Client: The target is a helix-turn-helix domain-containing protein, with this sequence: MALIAPRVAPALPPEDALALQRALDGGTDITVFVDGTVHRLPPQARDTVVDLLARFSRGEAVTVSSVEEMLTTSQAAELAGISHTYLRNMTDRGEIPVEYRGTHRRIRLAAIMGWLEGQKKKRAAAEAAGEAADGGTSAGESGE

The starting binder is: DPDYRILIVFTMPDGRYTVVLIDEDGTILRVLEVNRDELRRVLRRYAENVVERNPNYTAELVEDDDGRLLIRLTRR

A model of the two together, with the target as the first chain:
Amino acid sequence: MALIAPRVAPALPPEDALALQRALDGGTDITVFVDGTVHRLPPQARDTVVDLLARFSRGEAVTVSSVEEMLTTSQAAELAGISHTYLRNMTDRGEIPVEYRGTHRRIRLAAIMGWLEGQKKKRAAAEAAGEAADGGTSAGESGE
Amino acid sequence: DPDYRILIVFTMPDGRYTVVLIDEDGTILRVLEVNRDELRRVLRRYAENVVERNPNYTAELVEDDDGRLLIRLTRR
């Protein structure tokens, strides 16, 4: 497996970030030119581009990296910030889709990223509901 | 100095535009807020850069039925 080094995109100057934020908030139409040709992005690519632009509009620096589509359990655990054993137990319980290459588990990148996004939504929803959860419960899903 | 490869143009209310200029490495160089005459100049310069990189093409600034400014590339 070959990993591509992440590319770090620095934060925009504040003036440019504010201009971009106004465009994201108030823009009615988006035209994208690539090498002079207008391109219509498919919905997933458009959502990614919009998410990237939104991060820049908030003054964030952004890291972009590419990964192979299939991960070992160790690689998926490392990406998710959880233990290898915890991830393996999730695959045994069917909580994350798993495929096999011989006796070795493989996890699609989309599957582990979808799980991570679901965890962020659960955490954000709990915070919005005003629960008195302390920071020590940041891995609270691991006990299940 | 740097050639921008990707432009993202937002149509804004009140006939204005926001243009994100992105270089060939994918770096955002500038974010411009412009009126339509300024947008026309930006697109013309961009088209010139495209033709310099692709000498088998000509470029023409055109307007579609909705009034959107576009670039038409024609192979020589």
């Amino acid at each position: 497996m070959a990993l591509i080094a992440p590319r770090v995109a620095p934060a925009l100057p504040p003036e440019d970030a504010l201009a971009l934020q106004r465009a994201l908030d108030g823009g009615t139409d988006i035209t994208v030119f690539v090498d002079g040709t207008v391109h219509r992005l498919p919905p997933q690519a458009r959502d990614t581009v919009v998410d990237l632009l939104a991060r820049f509009s908030r003054g964030e620096a952004v890291t972009v990296s590419s990964v192979e589509e299939m991960l070992t359990t160790s690689q998926a655990a490392e990406l998710a910030g959880i233990s290898h054993t915890y991830l393996r137990n999730m695959t045994d319980r069917g909580e994350i889709p798993v495929e096999y290459r011989g006796t070795h588990r493989r996890i699609r990148l989309a599957a582990i990223m979808g799980w991570l996004e679901g965890q962020k939504k659960k955490r954000a929803a709990a915070e919005a509901a005003g629960e008195a959860a302390d920071g020590g419960t940041s891995a609270g899903e691991s006990g299940e | 100095d740097p050639d921008y490869r990707i432009l993202i143009v937002f149509t804004m209310p009140d006939g204005r535009y926001t243009v994100v200029l992105i270089d060939e490495d994918g770096t955002i160089l500038r974010v411009l807020e412009v009126n339509r005459d300024e947008l026309r100049r930006v697109l013309r310069r961009y088209a010139e850069n495209v033709v310099e990189r692709n000498p088998n093409y000509t470029a023409e600034l055109v307007e579609d039925d909705d009034g959107r400014l576009l670039i038409r590339l024609t192979r020589r």

Where do they meet?

Consultant: The binder's first strand pairs with the target strand running from T28 to V34. Binder side chains also reach the target's helical face around A19, L20 and A23, and its D35–G36 loop. All structures here, and all verdicts on binding, are computed rather than measured.

Client: The first trial is R5->L/L7->V/E33->W. Binder R5 and E33 form salt bridges with target D35 and R22, and L7 rests on target F33. Is the prediction favourable?

Consultant: Unfavourable. Strand pairing survives, but both salt bridges disappear and W33 only grazes R22. Losing two charge pairs probably outweighs anything the greasier side chains offer.

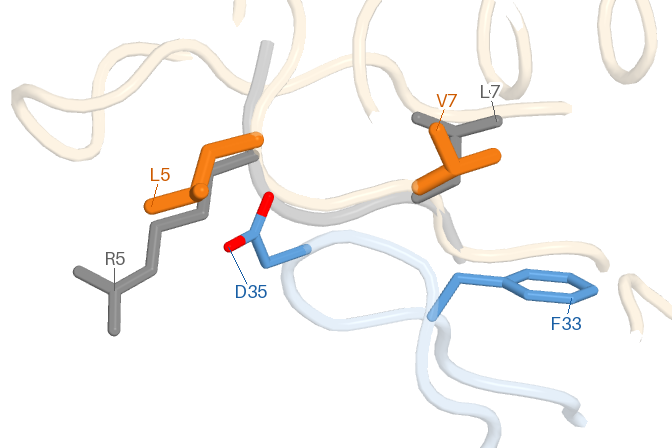
R5->L/L7->V beside target F33 and D35, with old side chains gray, new ones orange and target residues blue. In every panel, a dashed line is a polar contact in that particular model; the discussion ignores those that don't recur across predictions.

Client: Take I6->T/L7->I/D25->R. I6 touches target V34, L7 touches F33, and D25 hydrogen-bonds to R7. Is predicted binding worse?

Consultant: No, about the same. T6 makes only faint contact, I7 still covers target F33, and R25 keeps the hydrogen bond. That bond uses backbone, which may explain why reversing the charge is tolerated.

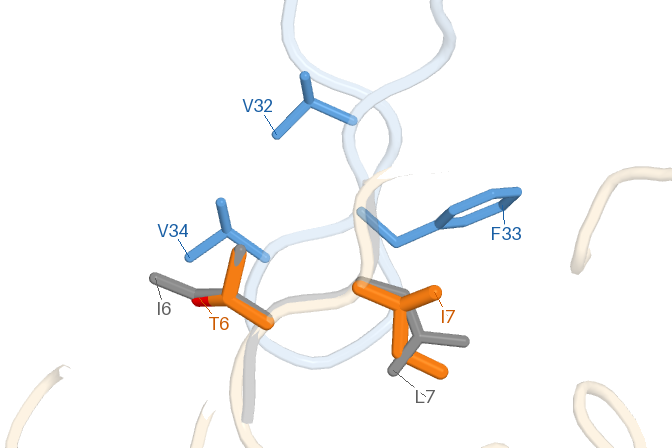
I6->T/L7->I near target V32, F33 and V34.

Client: In I28->T/V50->P/L70->E, the old residues meet target L12 and F56, D35 and G36, and F33, respectively. Is a poorer binder expected?

Consultant: No, an equivalent one. T28 loses steady contact, P50 keeps target D35, and E70 lies against V38. Binder L29 takes over on target F56, perhaps compensating.

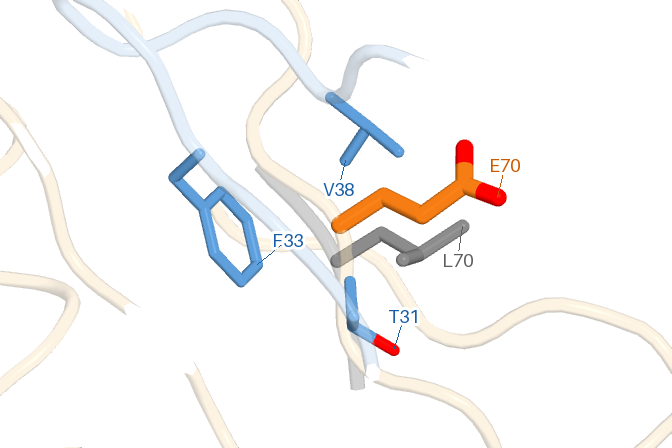
L70->E with target T31, F33 and V38.

Client: What is the forecast for D3->Y/I71->P? D3 has no stable partner, and I71 leans on target F33.

Consultant: Favourable, so both substitutions carry forward into the current lead. Y3 stays unengaged, P71 touches target F33 and G36, and binder G26 gains a backbone hydrogen bond to target R7. Proline may fit that corner more snugly, though neither substitution is tested alone.

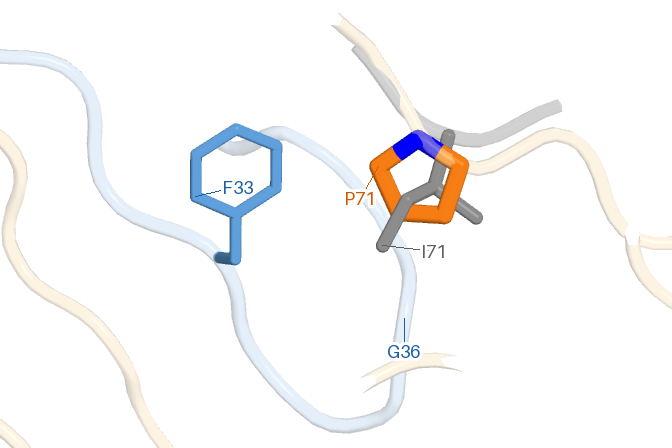
I71->P next to target F33 and G36.

Client: With I6->Q/T18->Q/R30->K, I6 starts on target V34, T18 on A23, and R30 just brushes D16. Is modelled binding worse than the current lead's?

Consultant: Yes, far worse. No reliable bound arrangement emerges, so contacts cannot explain it. Long, polar glutamines might sit badly against those small nonpolar partners.

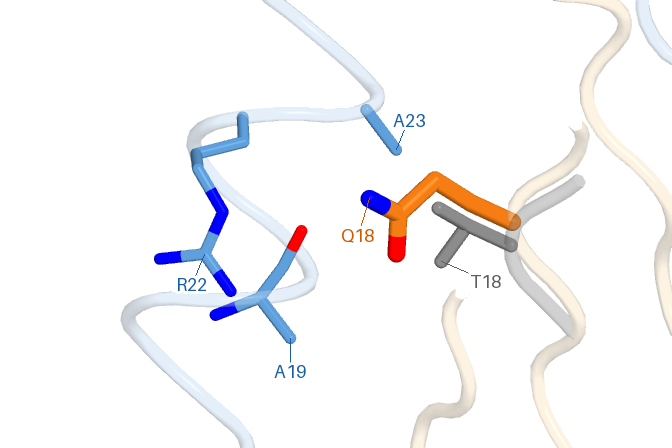
T18->Q near target A19, R22 and A23.

Client: Consider V9->F/E33->R. V9 pairs with target T31 and touches F33, while binder E33 meets target A19 and R22. Is the variant predicted to be poorer?

Consultant: Yes, much poorer. F9 keeps the pairing and adds packing on target T31, but R33 puts positive charge beside R22, and two backbone bonds to target R7 vanish. Repulsion replacing attraction is a plausible cause; the bulky ring may contribute.

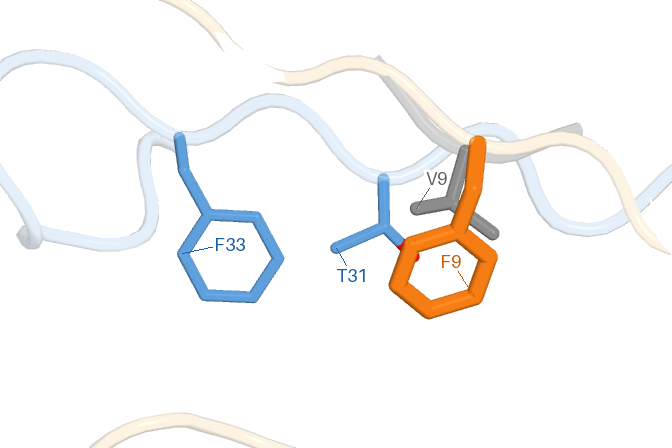
V9->F against target T31 and F33.

Client: How does F10->K/T18->Y/R68->A fare in the predictions? F10 nestles among target L20, A23, L24, I30 and L53, T18 touches A23, and R68 pairs with D29, near R40's like charge.

Consultant: Unfavourably. K10 shifts toward target G26 through I30, Y18 spreads over A19, R22 and A23, and A68 loses the salt bridge. Binder T11 also loses its backbone bonds. Lysine probably cannot replace a ring in that hydrophobic pocket.

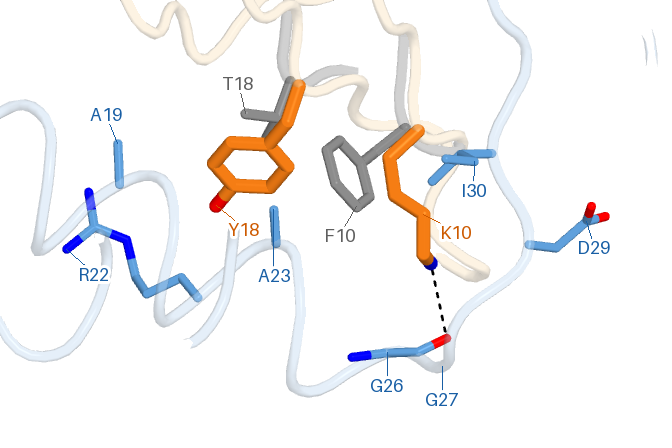
F10->K/T18->Y among target A19, R22, A23, G26, G27, D29 and I30.

Client: Does V9->I/E33->M weaken predicted binding? V9 lies along target T31 and F33, and binder E33 bridges to target R22.

Consultant: Yes, it does. I9 reproduces valine's contacts, whereas M33 finds no lasting partner. That points toward the missing salt bridge, without clearing isoleucine.

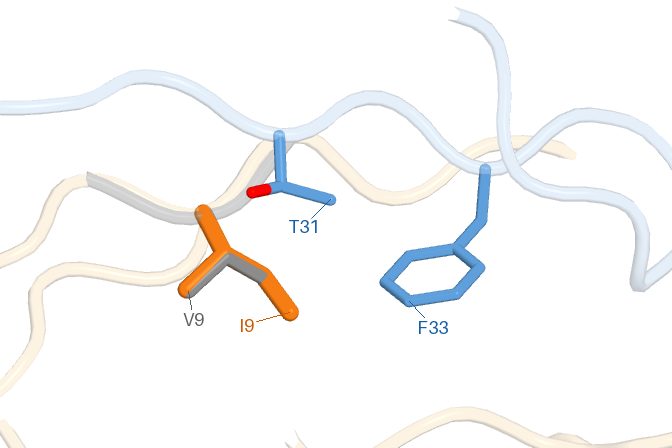
V9->I alongside target T31 and F33.

Client: Now V31->H/Y46->I. V31 sits against target D16, A19 and L20; Y46 covers target F33 and G36 and hydrogen-bonds to the D35–G36 backbone. A poorer binder, computationally?

Consultant: Yes, far poorer, with no trustworthy complex to inspect. Histidine may be too large or polar against the helix, and isoleucine's side chain cannot hydrogen-bond to the loop.

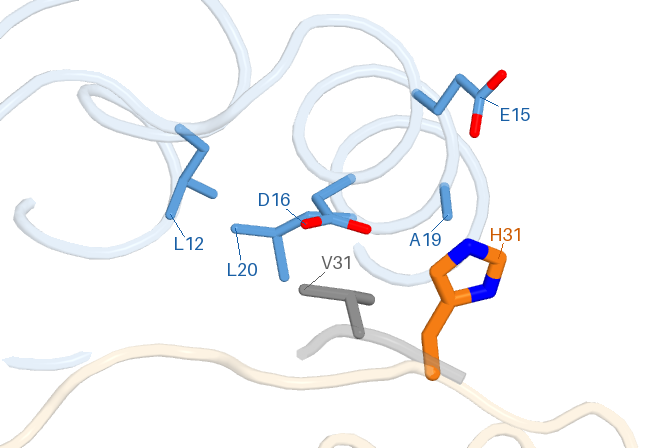
V31->H near target L12, E15, D16, A19 and L20.

Client: Is R5->I/F10->L expected to help or hurt? R5 pairs with target D35, and F10 fills the hydrophobic pocket.

Consultant: To hurt. I5 keeps the backbone bond without the salt bridge. L10 retains target A23, I30 and L53 but no longer reaches L20 or L24, suggesting that size matters here as well as greasiness.

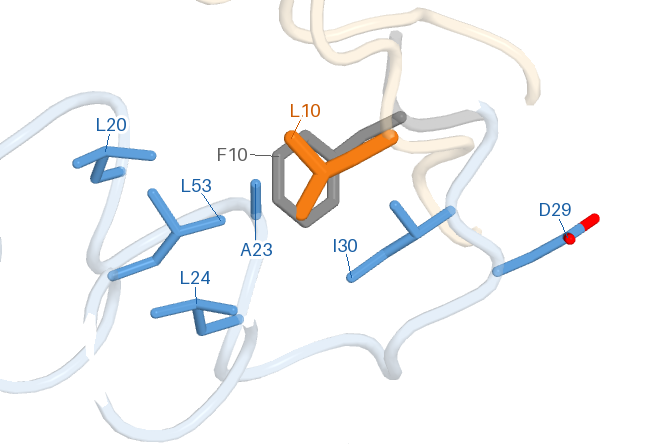
F10->L with target L20, A23, L24, D29, I30 and L53.

Client: For I28->W/R68->H, I28 contacts target L12 and F56, and R68 bridges to D29. Is the modelled binding worse?

Consultant: Yes, worse. W28 makes no steady contact, and H68 offers target D29 only a hydrogen bond. Position 28 lost its contacts earlier without evident cost, so the missing charge pair is the likelier cause.

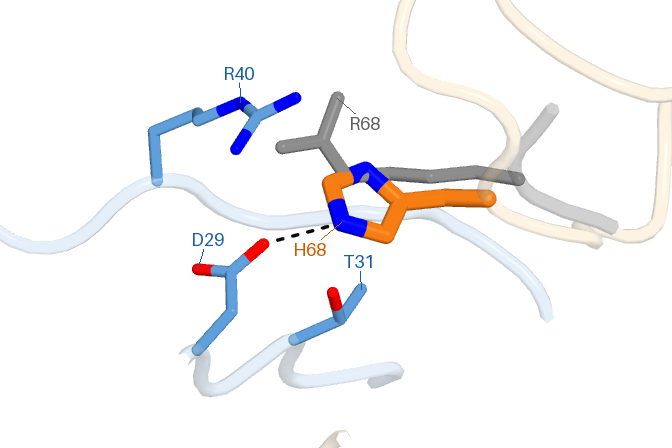
R68->H near target D29, T31 and R40.

Client: Next comes D1->S/D25->Q/Y46->H. D1 has no regular partner, D25 bonds to target R7, and Y46 lies over F33 and the D35–G36 loop. Is this predicted to be a poorer binder?

Consultant: No, a better one, and all three substitutions join the current lead. S1 stays free, Q25 keeps its backbone bond, and H46 retains only a hydrogen bond to target G36's backbone. The interface loses contacts, so they don't explain the gain. Removing two negative charges might help near an acidic target surface.

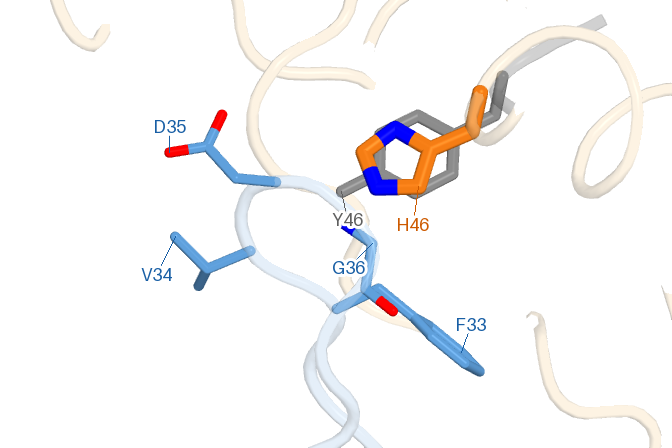
Y46->H beside target F33, V34, D35 and G36.

Client: Is P13->Q/R30->N favourable in the model? P13 skims target G26, and R30 skims D16.

Consultant: It looks neutral. Q13 has no consistent contact, and N30 still just brushes target D16. Both positions seem peripheral enough to accept these polar replacements.

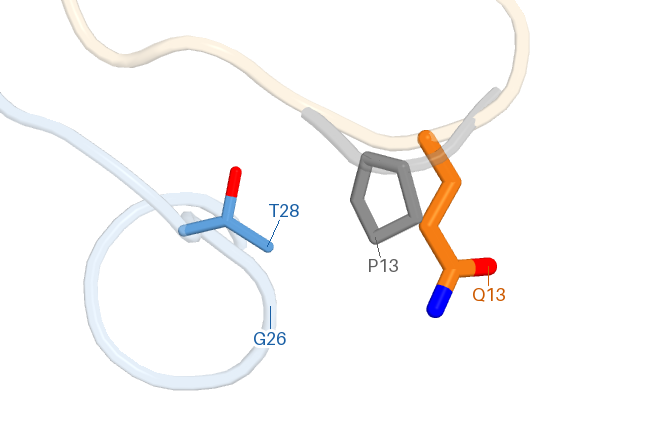
P13->Q near target G26 and T28.

Client: Then I8->A/R68->Y. I8 lightly touches target I30, T31, V32, V49 and L53, and R68 pairs with D29. Should we expect worse binding?

Consultant: Yes. A8 packs against target I30, and Y68 hydrogen-bonds to D29 and T31, but its salt bridge is gone. Binder R5 also loses its backbone bond and salt bridge to target D35. Shrinking position 8 may shift the strand.

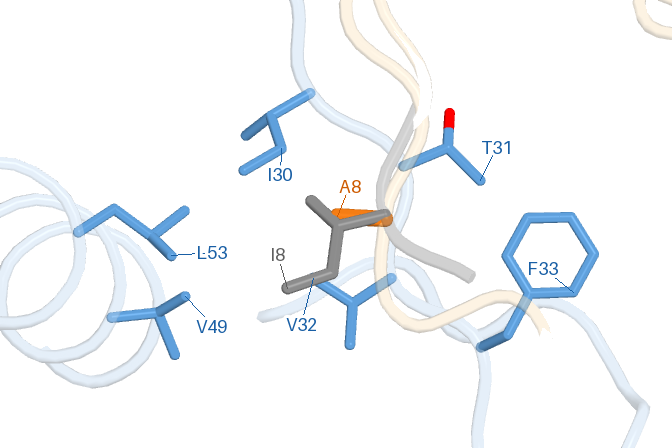
I8->A among target I30, T31, V32, F33, V49 and L53.

Client: In L29->V/R30->A/V31->F, the first two graze target D16, while V31 meets D16, A19 and L20. Is the computed binder poorer?

Consultant: Yes, by a wide margin. V29 and A30 disengage. F31 keeps valine's partners, but binder F10, I28 and E33 lose target L53, F56 and A19, respectively. The larger ring may wedge the surfaces apart.

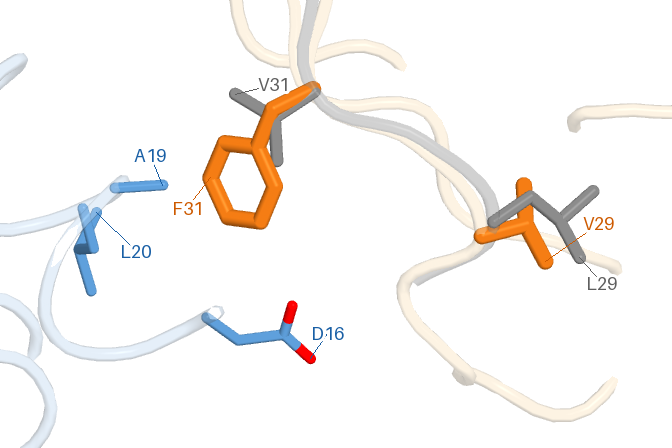
L29->V/V31->F near target D16, A19 and L20, with the old binder laid onto the new pose.

Client: Which way does the prediction go for I6->L/I8->T? I6 rests on target V34, and I8 loosely faces the patch around I30 and L53.

Consultant: Strongly unfavourable. L6 adds target V32, and T8 still touches lightly, so the contacts hardly explain it. Threonine may put a hydroxyl where a sizeable hydrophobic group belongs.

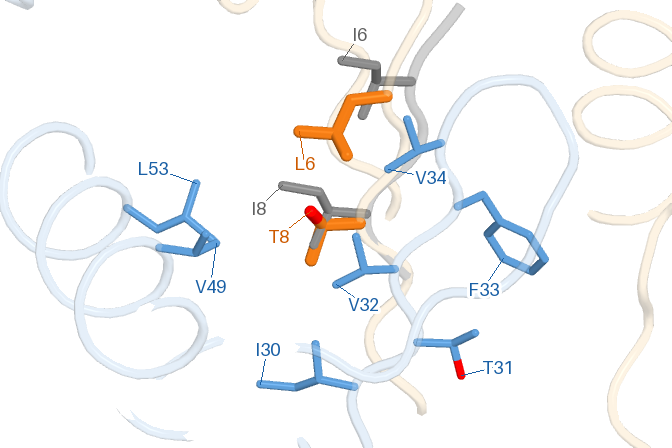
I6->L/I8->T near target I30 through V34, V49 and L53.

Client: Does L7->G/F10->K/V50->R make predicted binding worse? L7 covers target F33, F10 occupies the pocket, and V50 touches D35.

Consultant: Yes, much worse. G7 keeps only its backbone bond, K10 abandons target L20, L24 and L53, and R50 touches D35 without a salt bridge. Binder T11 again loses its pairing. Stripping two hydrophobic contacts, with flexible glycine in the strand, probably loosens the interface.

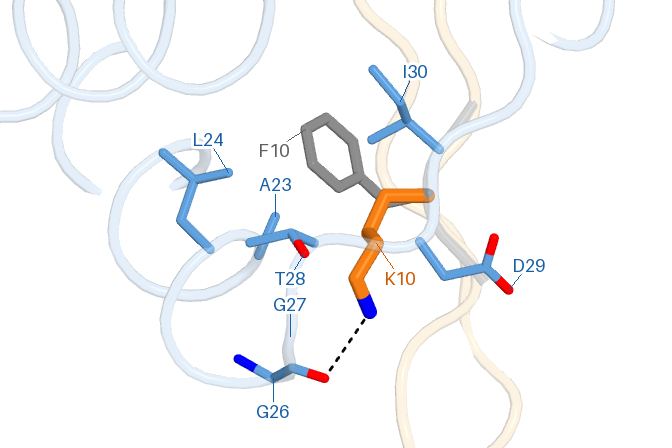
F10->K near target A23, L24 and G26 through I30.

Client: What about R5->F/L7->N, where R5 bridges to target D35 and L7 lies on F33? Is it expected to be poorer?

Consultant: Yes, far poorer. Both backbone bonds persist, and F5 touches target V34 and D35, but the charge pair is lost. Polar N7 still meets target F33, presumably an ill-suited neighbour.

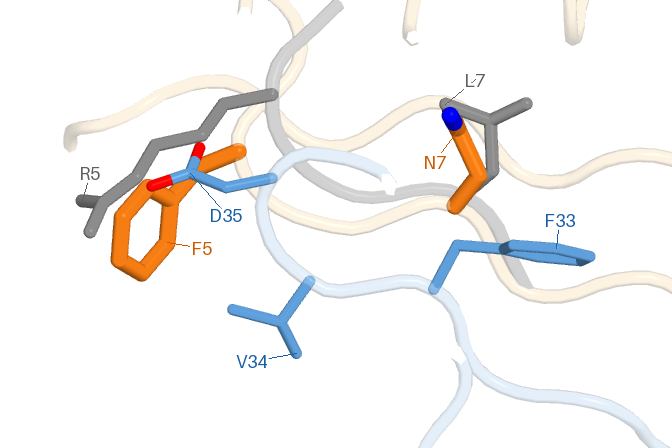
R5->F/L7->N along target F33, V34 and D35.

Client: For I6->M/M12->V, I6 touches target V34, and M12 touches A23, G26 and G27. Is the computed effect favourable or unfavourable?

Consultant: Neither. M6 adds target V32, V12 keeps only A23, and binder T11 loses its bonds to target T28. Gains and losses may cancel. Leucine's similar contacts at position 6 hint that I8->T drove that earlier drop.

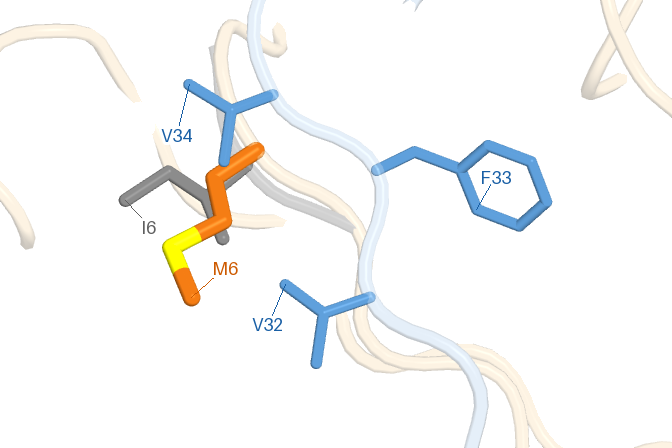
I6->M with target V32, F33 and V34.

Client: Which design is best overall?

Consultant: The one carrying D1->S/D3->Y/D25->Q/Y46->H/I71->P, predicted to bind better than the start, with a confidently modelled interface: SPYYRILIVFTMPDGRYTVVLIDEQGTILRVLEVNRDELRRVLRRHAENVVERNPNYTAELVEDDDGRLLPRLTRR

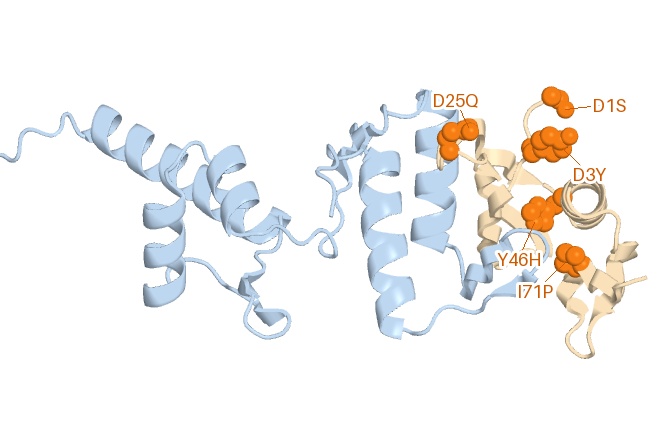
The final complex, target pale blue and binder pale orange, with side chains that differ from the start as orange spheres.

Client: So what does this target want?

Consultant: The predictions favour a strand paired through binder positions 5, 7, 9 and 11. Along it, they favour a large aromatic at 10 for the pocket around target L20 and I30, isoleucine at 8, leucine or isoleucine at 7 over target F33, and valine at 9. Small, nonpolar binder V31 suits the target helix.

They also favour three salt bridges: binder R5 to target D35, binder E33 to target R22, and binder R68 to target D29. Every variant replacing one of these binder residues fares worse. Near target G36, binder H46 and P71 belong to the improved combinations, while binder positions 6, 12, 13, 25 and 30 allow some variation.

The predictions discourage bulk at 31, polar residues at 7, 8 or 10, and positive charge facing target R22. Since substitutions always come in groups, each single-position preference remains an inference.